The target is an ESX-1 secretion-associated protein from Actinomycetes.

Target sequence: MTSDDERPPAVQHADDAAESIRALVDVTHAANLPAPLVYDVLGNLKWVGHRLPEALQHLASGLGRSLDQYDVKEDDGRDPVQSIATATDHLTRAAQLADQLADELDKAQGAIRGQGYRPAPTE

Starting minibinder sequence: GPSPSLRRSLERLLGIHEEQYPFFQARLARKEARLARVAGVDGEEEEFVKEEIQELKDMLEEIAEVIASLRRKLAA

The two are predicted to dock like this:
Amino acid sequence: MTSDDERPPAVQHADDAAESIRALVDVTHAANLPAPLVYDVLGNLKWVGHRLPEALQHLASGLGRSLDQYDVKEDDGRDPVQSIATATDHLTRAAQLADQLADELDKAQGAIRGQGYRPAPTE
Amino acid sequence: GPSPSLRRSLERLLGIHEEQYPFFQARLARKEARLARVAGVDGEEEEFVKEEIQELKDMLEEIAEVIASLRRKLAA
Repeated sequence: MTSDDERPPAVQHADDAAESIRALVDVTHAANLPAPLVYDVLGNLKWVGHRLPEALQHLASGLGRSLDQYDVKEDDGRDPVQSIATATDHLTRAAQLADQLADELDKAQGAIRGQGYRPAPTE
Repeated sequence: GPSPSLRRSLERLLGIHEEQYPFFQARLARKEARLARVAGVDGEEEEFVKEEIQELKDMLEEIAEVIASLRRKLAA
């Protein structure tokens, strides 16, 4: 198995997500985005926020399970469990922030649901 | 059993996962409330929310398994 041909799916999906957000930044550079477009963008972006806590928790749980594979590492002076606990602490904080992000995106989407932009444009 | 230093690290990690369980429980409760609002109203969304609910239930079982594993390491 070569590393170039067999990128783990989780790494590939994370890379694709980062590339998609970069592309989104590029295509939304224009200053005048009409509400129906923003509504549709938010409808998709909120699902990123709704799903990210679960992905982050899967990573945290995976780190916890890795201790079954490495439970003999105490004698080298480093504490891998402490490092995993620190990473897990940040992953769980990130999961909570992503949950809040999803709520805010949903509220933003709801605020522009058709009722603000049915009248004729002012400009 | 684990050395005093290892025990402290395991206890910290256990505590973090024990706090995550109610976080995902709250998410499950919100999704169940969402299902009640869309059931019989939006069949596509209803189906989607049901899938999300099952994923959260599976997640809670996963967290419980990690907690159980850490507790066994602390008891050994």

All structures and effects on binding described here are computed predictions, not measurements.

## Step 1: Q20→N

Q: Is Q20→N, in the binder's first helix, expected to raise or lower affinity?

A: It is expected to do neither. The shorter amide keeps the hydrogen bond to target Q57 and adds one to target Q96, perhaps offsetting lost packing against Q57. The starting sequence remains the working design.

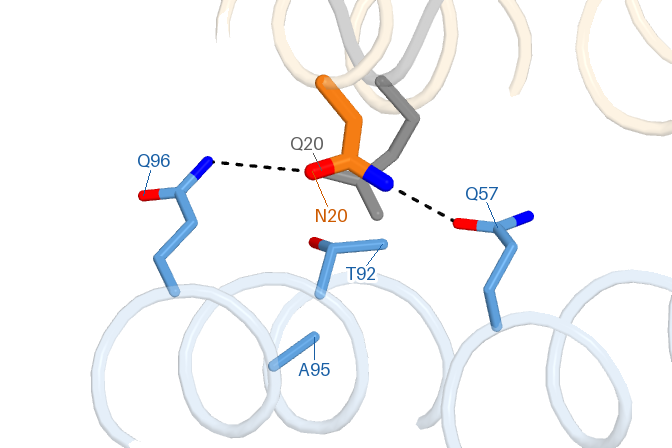
Q20→N with the old side chain in gray, the new one in orange, and target Q57, T92, A95 and Q96 in blue. In every panel, a dashed line is a polar contact in that particular model; the description keeps to bonds found in a majority of the models.

## Step 2: M59→H

Q: Might M59→H, in the binder's second helix, be expected to weaken binding?

A: Yes, poorer binding is expected, so methionine stays. It rests against target E54, Q57 and H58. The histidine cannot be placed reliably, so the contacts offer no explanation.

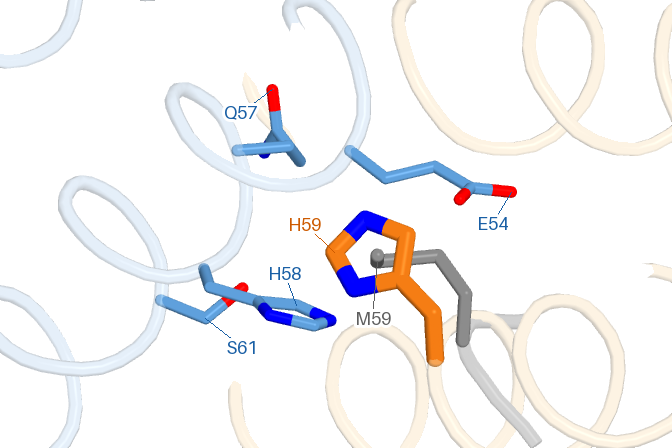
M59→H beside target E54, Q57, H58 and S61.

## Step 3: R27→W

Q: Gain, loss or no change from R27→W in the first helix?

A: A predicted loss. Arginine forms salt bridges with target E54 and D99 and a hydrogen bond to the backbone of target H50. Tryptophan touches target H50, P53 and D99, but this packing probably cannot replace a positive charge between acidic residues.

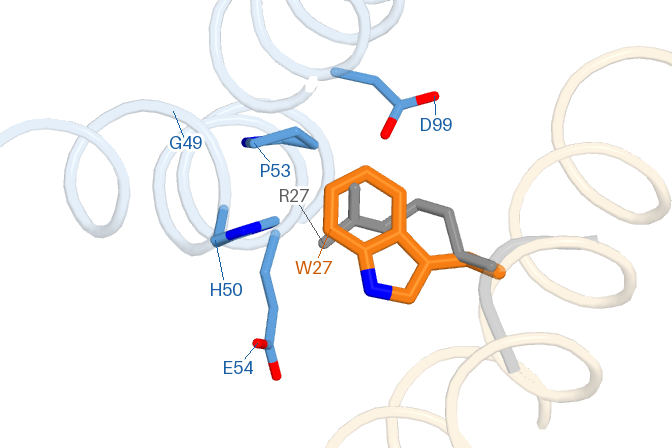
R27→W among target H50, P53, E54 and D99.

## Step 4: L13→V

Q: Should I expect L13→V, in the first helix, to leave binding intact or change it?

A: Expect a change for the worse. Leucine spans target I84, A85 and T88, whereas valine reaches only A85 and appears too short to cover this patch.

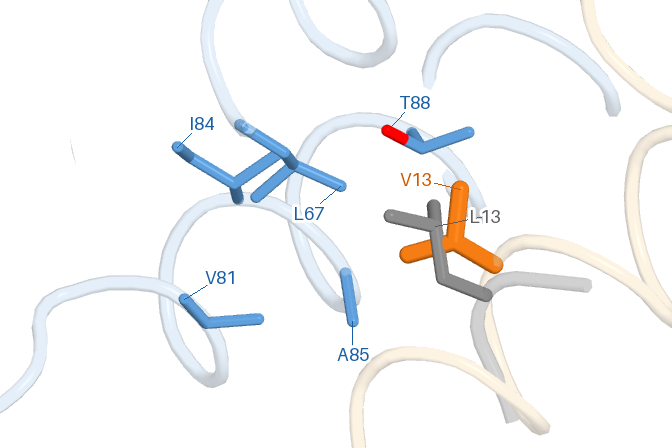
L13→V facing target V81, I84, A85 and T88.

## Step 5: Q20→S

Q: Is Q20→S, in the first helix, expected to enhance or reduce affinity?

A: Neither is expected, and glutamine stays. Serine gives up packing against target Q57 and T92 but still hydrogen-bonds to Q57. Taken with asparagine, this suggests that length matters little for a polar residue here.

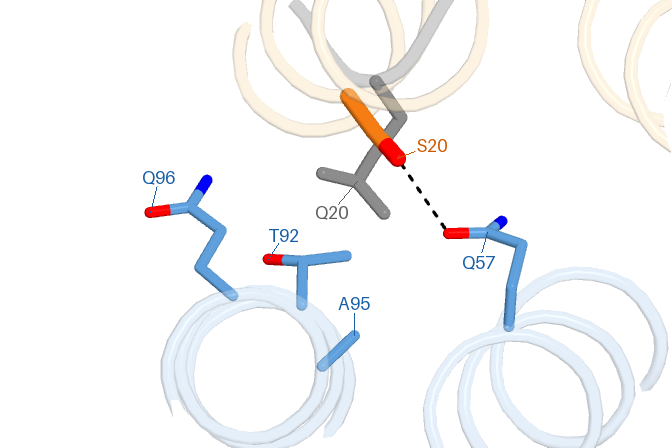
Q20→S near target Q57, T92, A95 and Q96.

## Step 6: F24→K

Q: Might the first-helix variant F24→K bind more poorly?

A: Yes, weaker binding is predicted. The ring lies against target P53, E54 and Q57. Lysine trades that for a salt bridge with target D99, and binder R27 loses its hydrogen bond to target H50. New charge pairs seem a poor substitute for the aromatic packing.

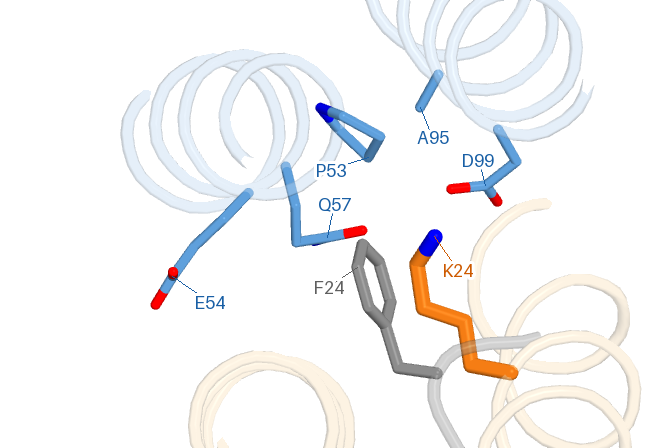
F24→K with target P53, E54, Q57 and D99.

## Step 7: S3→R

Q: Gain, loss or no change from S3→R, in the binder's N-terminal loop?

A: No change is predicted, and serine stays. Either residue only grazes target E74, so the added positive charge apparently finds no firm partner.

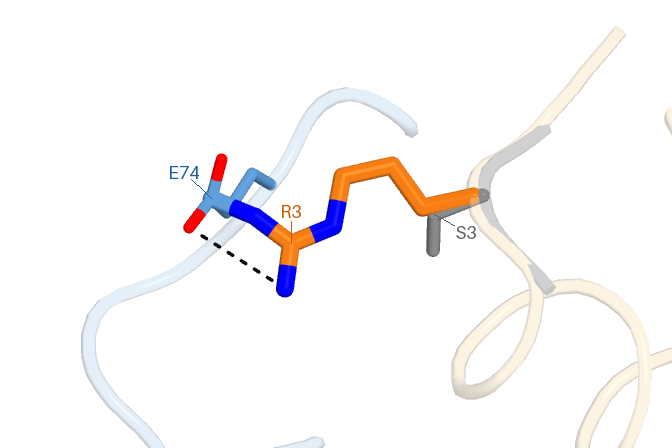
S3→R near target E74.

## Step 8: M59→V

Q: Should I expect M59→V, in the second helix, to preserve binding or alter it?

A: Expect a large improvement, and V59 enters the working design. Valine keeps methionine's contacts with target E54 and Q57 but leaves target H58, which now hydrogen-bonds to binder E62. Binder H17 also meets target T88. A compact side chain may let its neighbors settle more favorably.

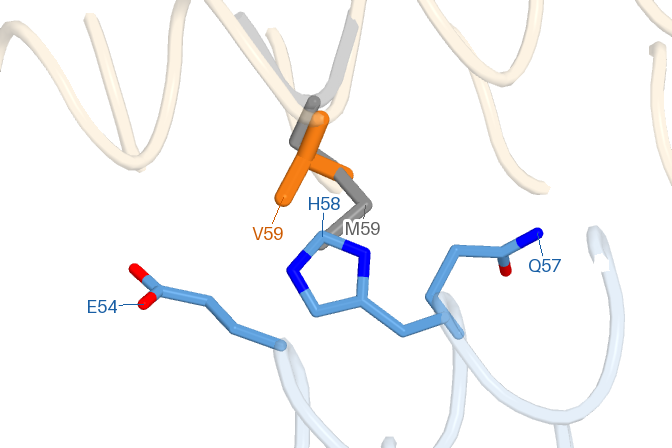
M59→V against target E54, Q57 and H58.

## Step 9: V66→Y

Q: Is V66→Y, in the second helix, expected to raise or lower affinity?

A: It is expected to lower it sharply. Valine sits on target S61, while tyrosine meets target G64 instead. Binder L10, L13 and H17 lose contact with target V81, I84 and A60, respectively, suggesting that the bulky ring disturbs the seating of the first helix.

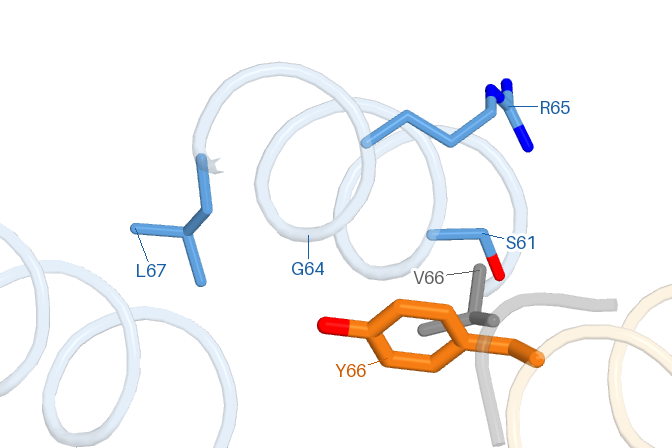
V66→Y beside target S61, G64, R65 and L67.

## Step 10: E62→T

Q: Might E62→T, in the second helix, be expected to impair binding?

A: Yes, poorer binding is expected. Glutamate hydrogen-bonds to target H58 and touches target S61. The shorter threonine bonds to target R65 instead, which apparently does not compensate, even with a new salt bridge from binder E65 to that arginine.

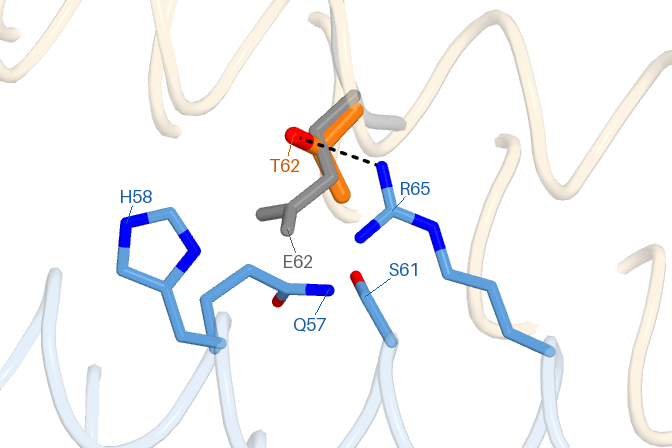
E62→T among target Q57, H58, S61 and R65.

## Step 11: F48→I

Q: Gain, loss or no change from F48→I in the second helix?

A: No change is predicted, and phenylalanine stays. Its ring leans on target W47, while isoleucine makes no lasting contact, so this aromatic pairing looks dispensable.

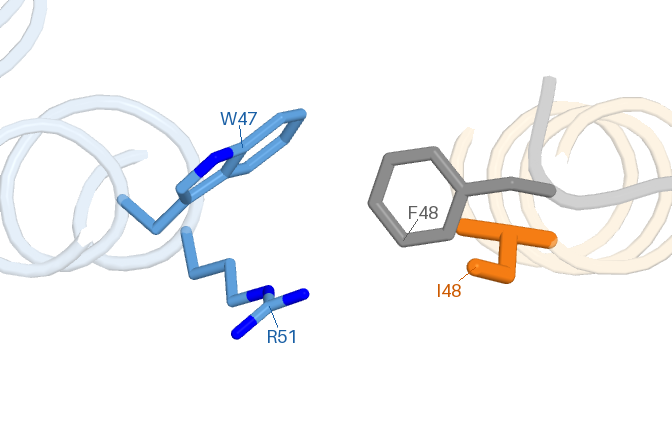
F48→I near target W47 and R51.

## Step 12: L56→T

Q: Should I expect L56→T, in the second helix, to leave binding intact or change it?

A: Expect a change for the better, and T56 joins V59 in the working design. Leucine merely rests against target E54, whereas threonine hydrogen-bonds to it, and binder K31 gains a salt bridge with it too. The carboxylate probably prefers these polar surroundings.

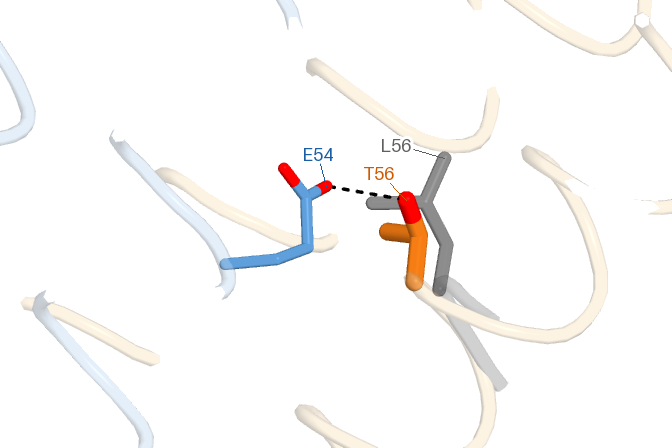
L56→T next to target E54.

## Step 13: R30→A

Q: Is R30→A, in the first helix, expected to enhance or reduce affinity?

A: Neither is expected, and arginine stays. Alanine loses the salt bridge to target D99 and offers nothing steady in return. Binder R27 also pairs with D99, which may make R30 redundant.

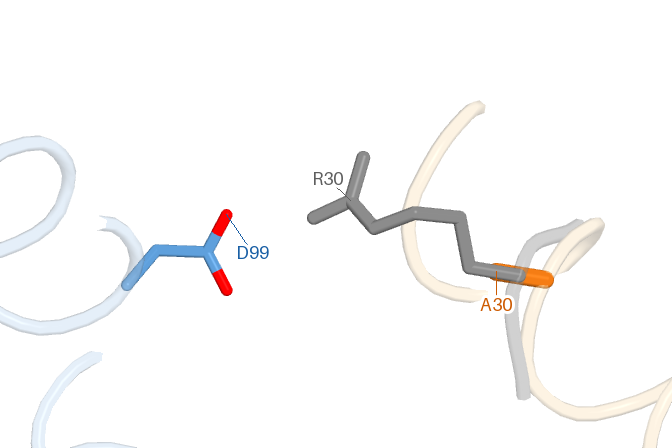
R30→A near target D99.

## Step 14: I63→N

Q: Might the second-helix variant I63→N bind more poorly?

A: No, similar binding is predicted, and isoleucine stays. It presses on target Q57, while asparagine only brushes target Q57 and S61. Binder Q20 loses its hydrogen bond to Q57 as well, so neither interaction appears essential.

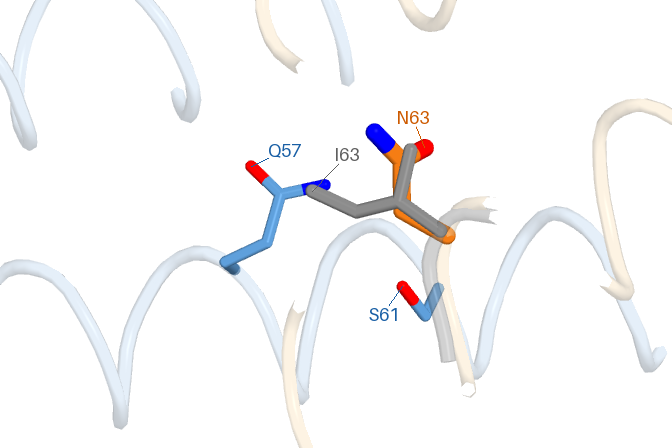
I63→N beside target Q57 and S61.

## Step 15: F23→N

Q: Gain, loss or no change from F23→N in the first helix?

A: No change is predicted, and phenylalanine stays. The ring covers target A95, Q96 and D99, whereas asparagine scarcely reaches Q96. The contacts do not explain why this costs so little.

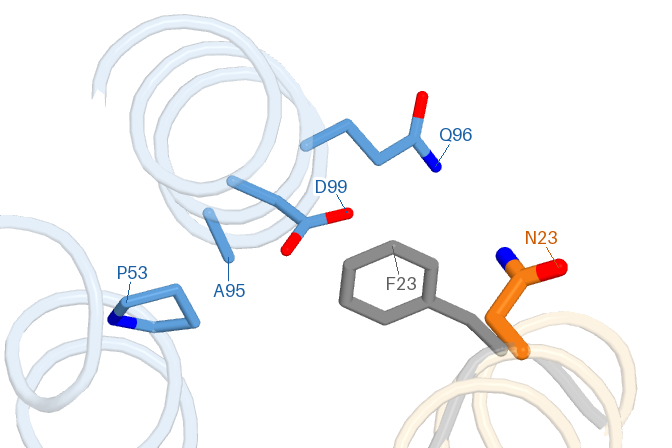
F23→N with target P53, A95, Q96 and D99.

## Step 16: V59→L

Q: Should I expect V59→L, in the second helix, to preserve binding or alter it?

A: Expect weaker binding, so valine stays. Leucine keeps the contacts with target E54 and Q57 and, like methionine, extends to target H58. Methionine, histidine and leucine are all larger than valine and all fare worse, which suggests limited room.

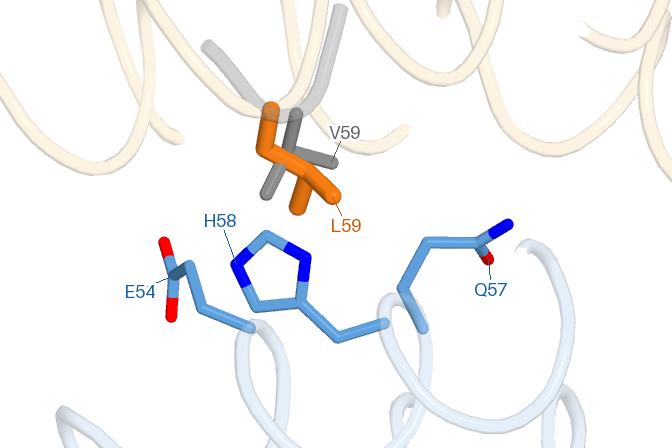
V59→L against target E54, Q57 and H58.

## Step 17: E52→L

Q: Is E52→L, in the second helix, expected to raise or lower affinity?

A: It is expected to raise it, and L52 joins the working design. Glutamate touches only target W47, while leucine lies against both W47 and R51. Binder R34 also gains contact with target W47 and a hydrogen bond to target H50, though it nears the target's like-charged K46. A nonpolar side chain plausibly suits the tryptophan ring and the arginine's hydrocarbon stem.

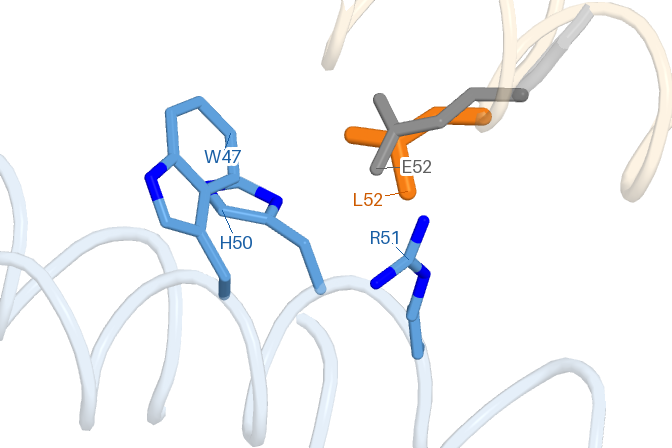
E52→L among target W47, H50 and R51.

## Step 18: I16→L

Q: Might I16→L, in the first helix, be expected to weaken binding?

A: No, similar binding is expected, and isoleucine stays. Leucine retains contact with target T88 and D89 but not T92, a loss perhaps balanced by a new salt bridge between binder R12 and target D89.

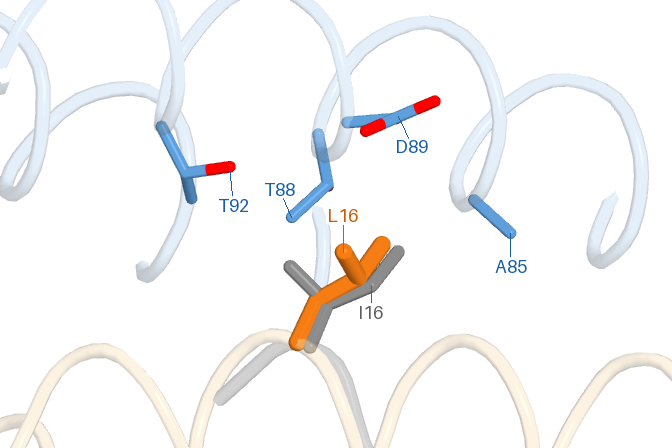
I16→L facing target A85, T88, D89 and T92.

## The final design

Q: Which design ranks highest?

A: The E52→L/L56→T/M59→V variant, which is predicted to bind far better than the start and has a confidently modelled interface.

Final sequence: GPSPSLRRSLERLLGIHEEQYPFFQARLARKEARLARVAGVDGEEEEFVKELIQETKDVLEEIAEVIASLRRKLAA

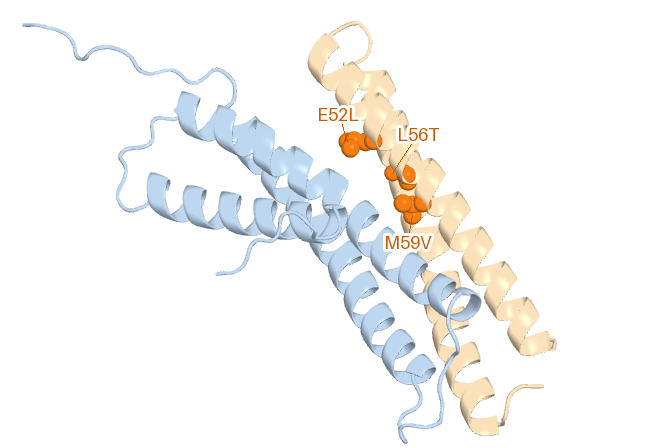
The final complex, with the target in pale blue, the binder in pale orange and the side chains that differ from the start as orange spheres.

Q: What does this target want from a binder?

A: On the binder's first helix, the predictions favor leucine's reach at 13 for target I84, A85 and T88, an aromatic ring at 24 over target P53, E54 and Q57, and arginine at 27 between target E54 and D99. On the second, they favor a nonpolar leucine at 52 against target W47 and R51, a hydrogen-bonding threonine at 56 for target E54, compact valines at 59 and 66, and glutamate at 62 to reach target H58. Binder positions 3, 16, 20, 23, 30, 48 and 63 each tolerate the single changes tried.

The predictions argue against shortening binder L13 or E62, trading F24's ring for a charge or R27's charge for a ring, and adding bulk at 59 or, above all, at 66.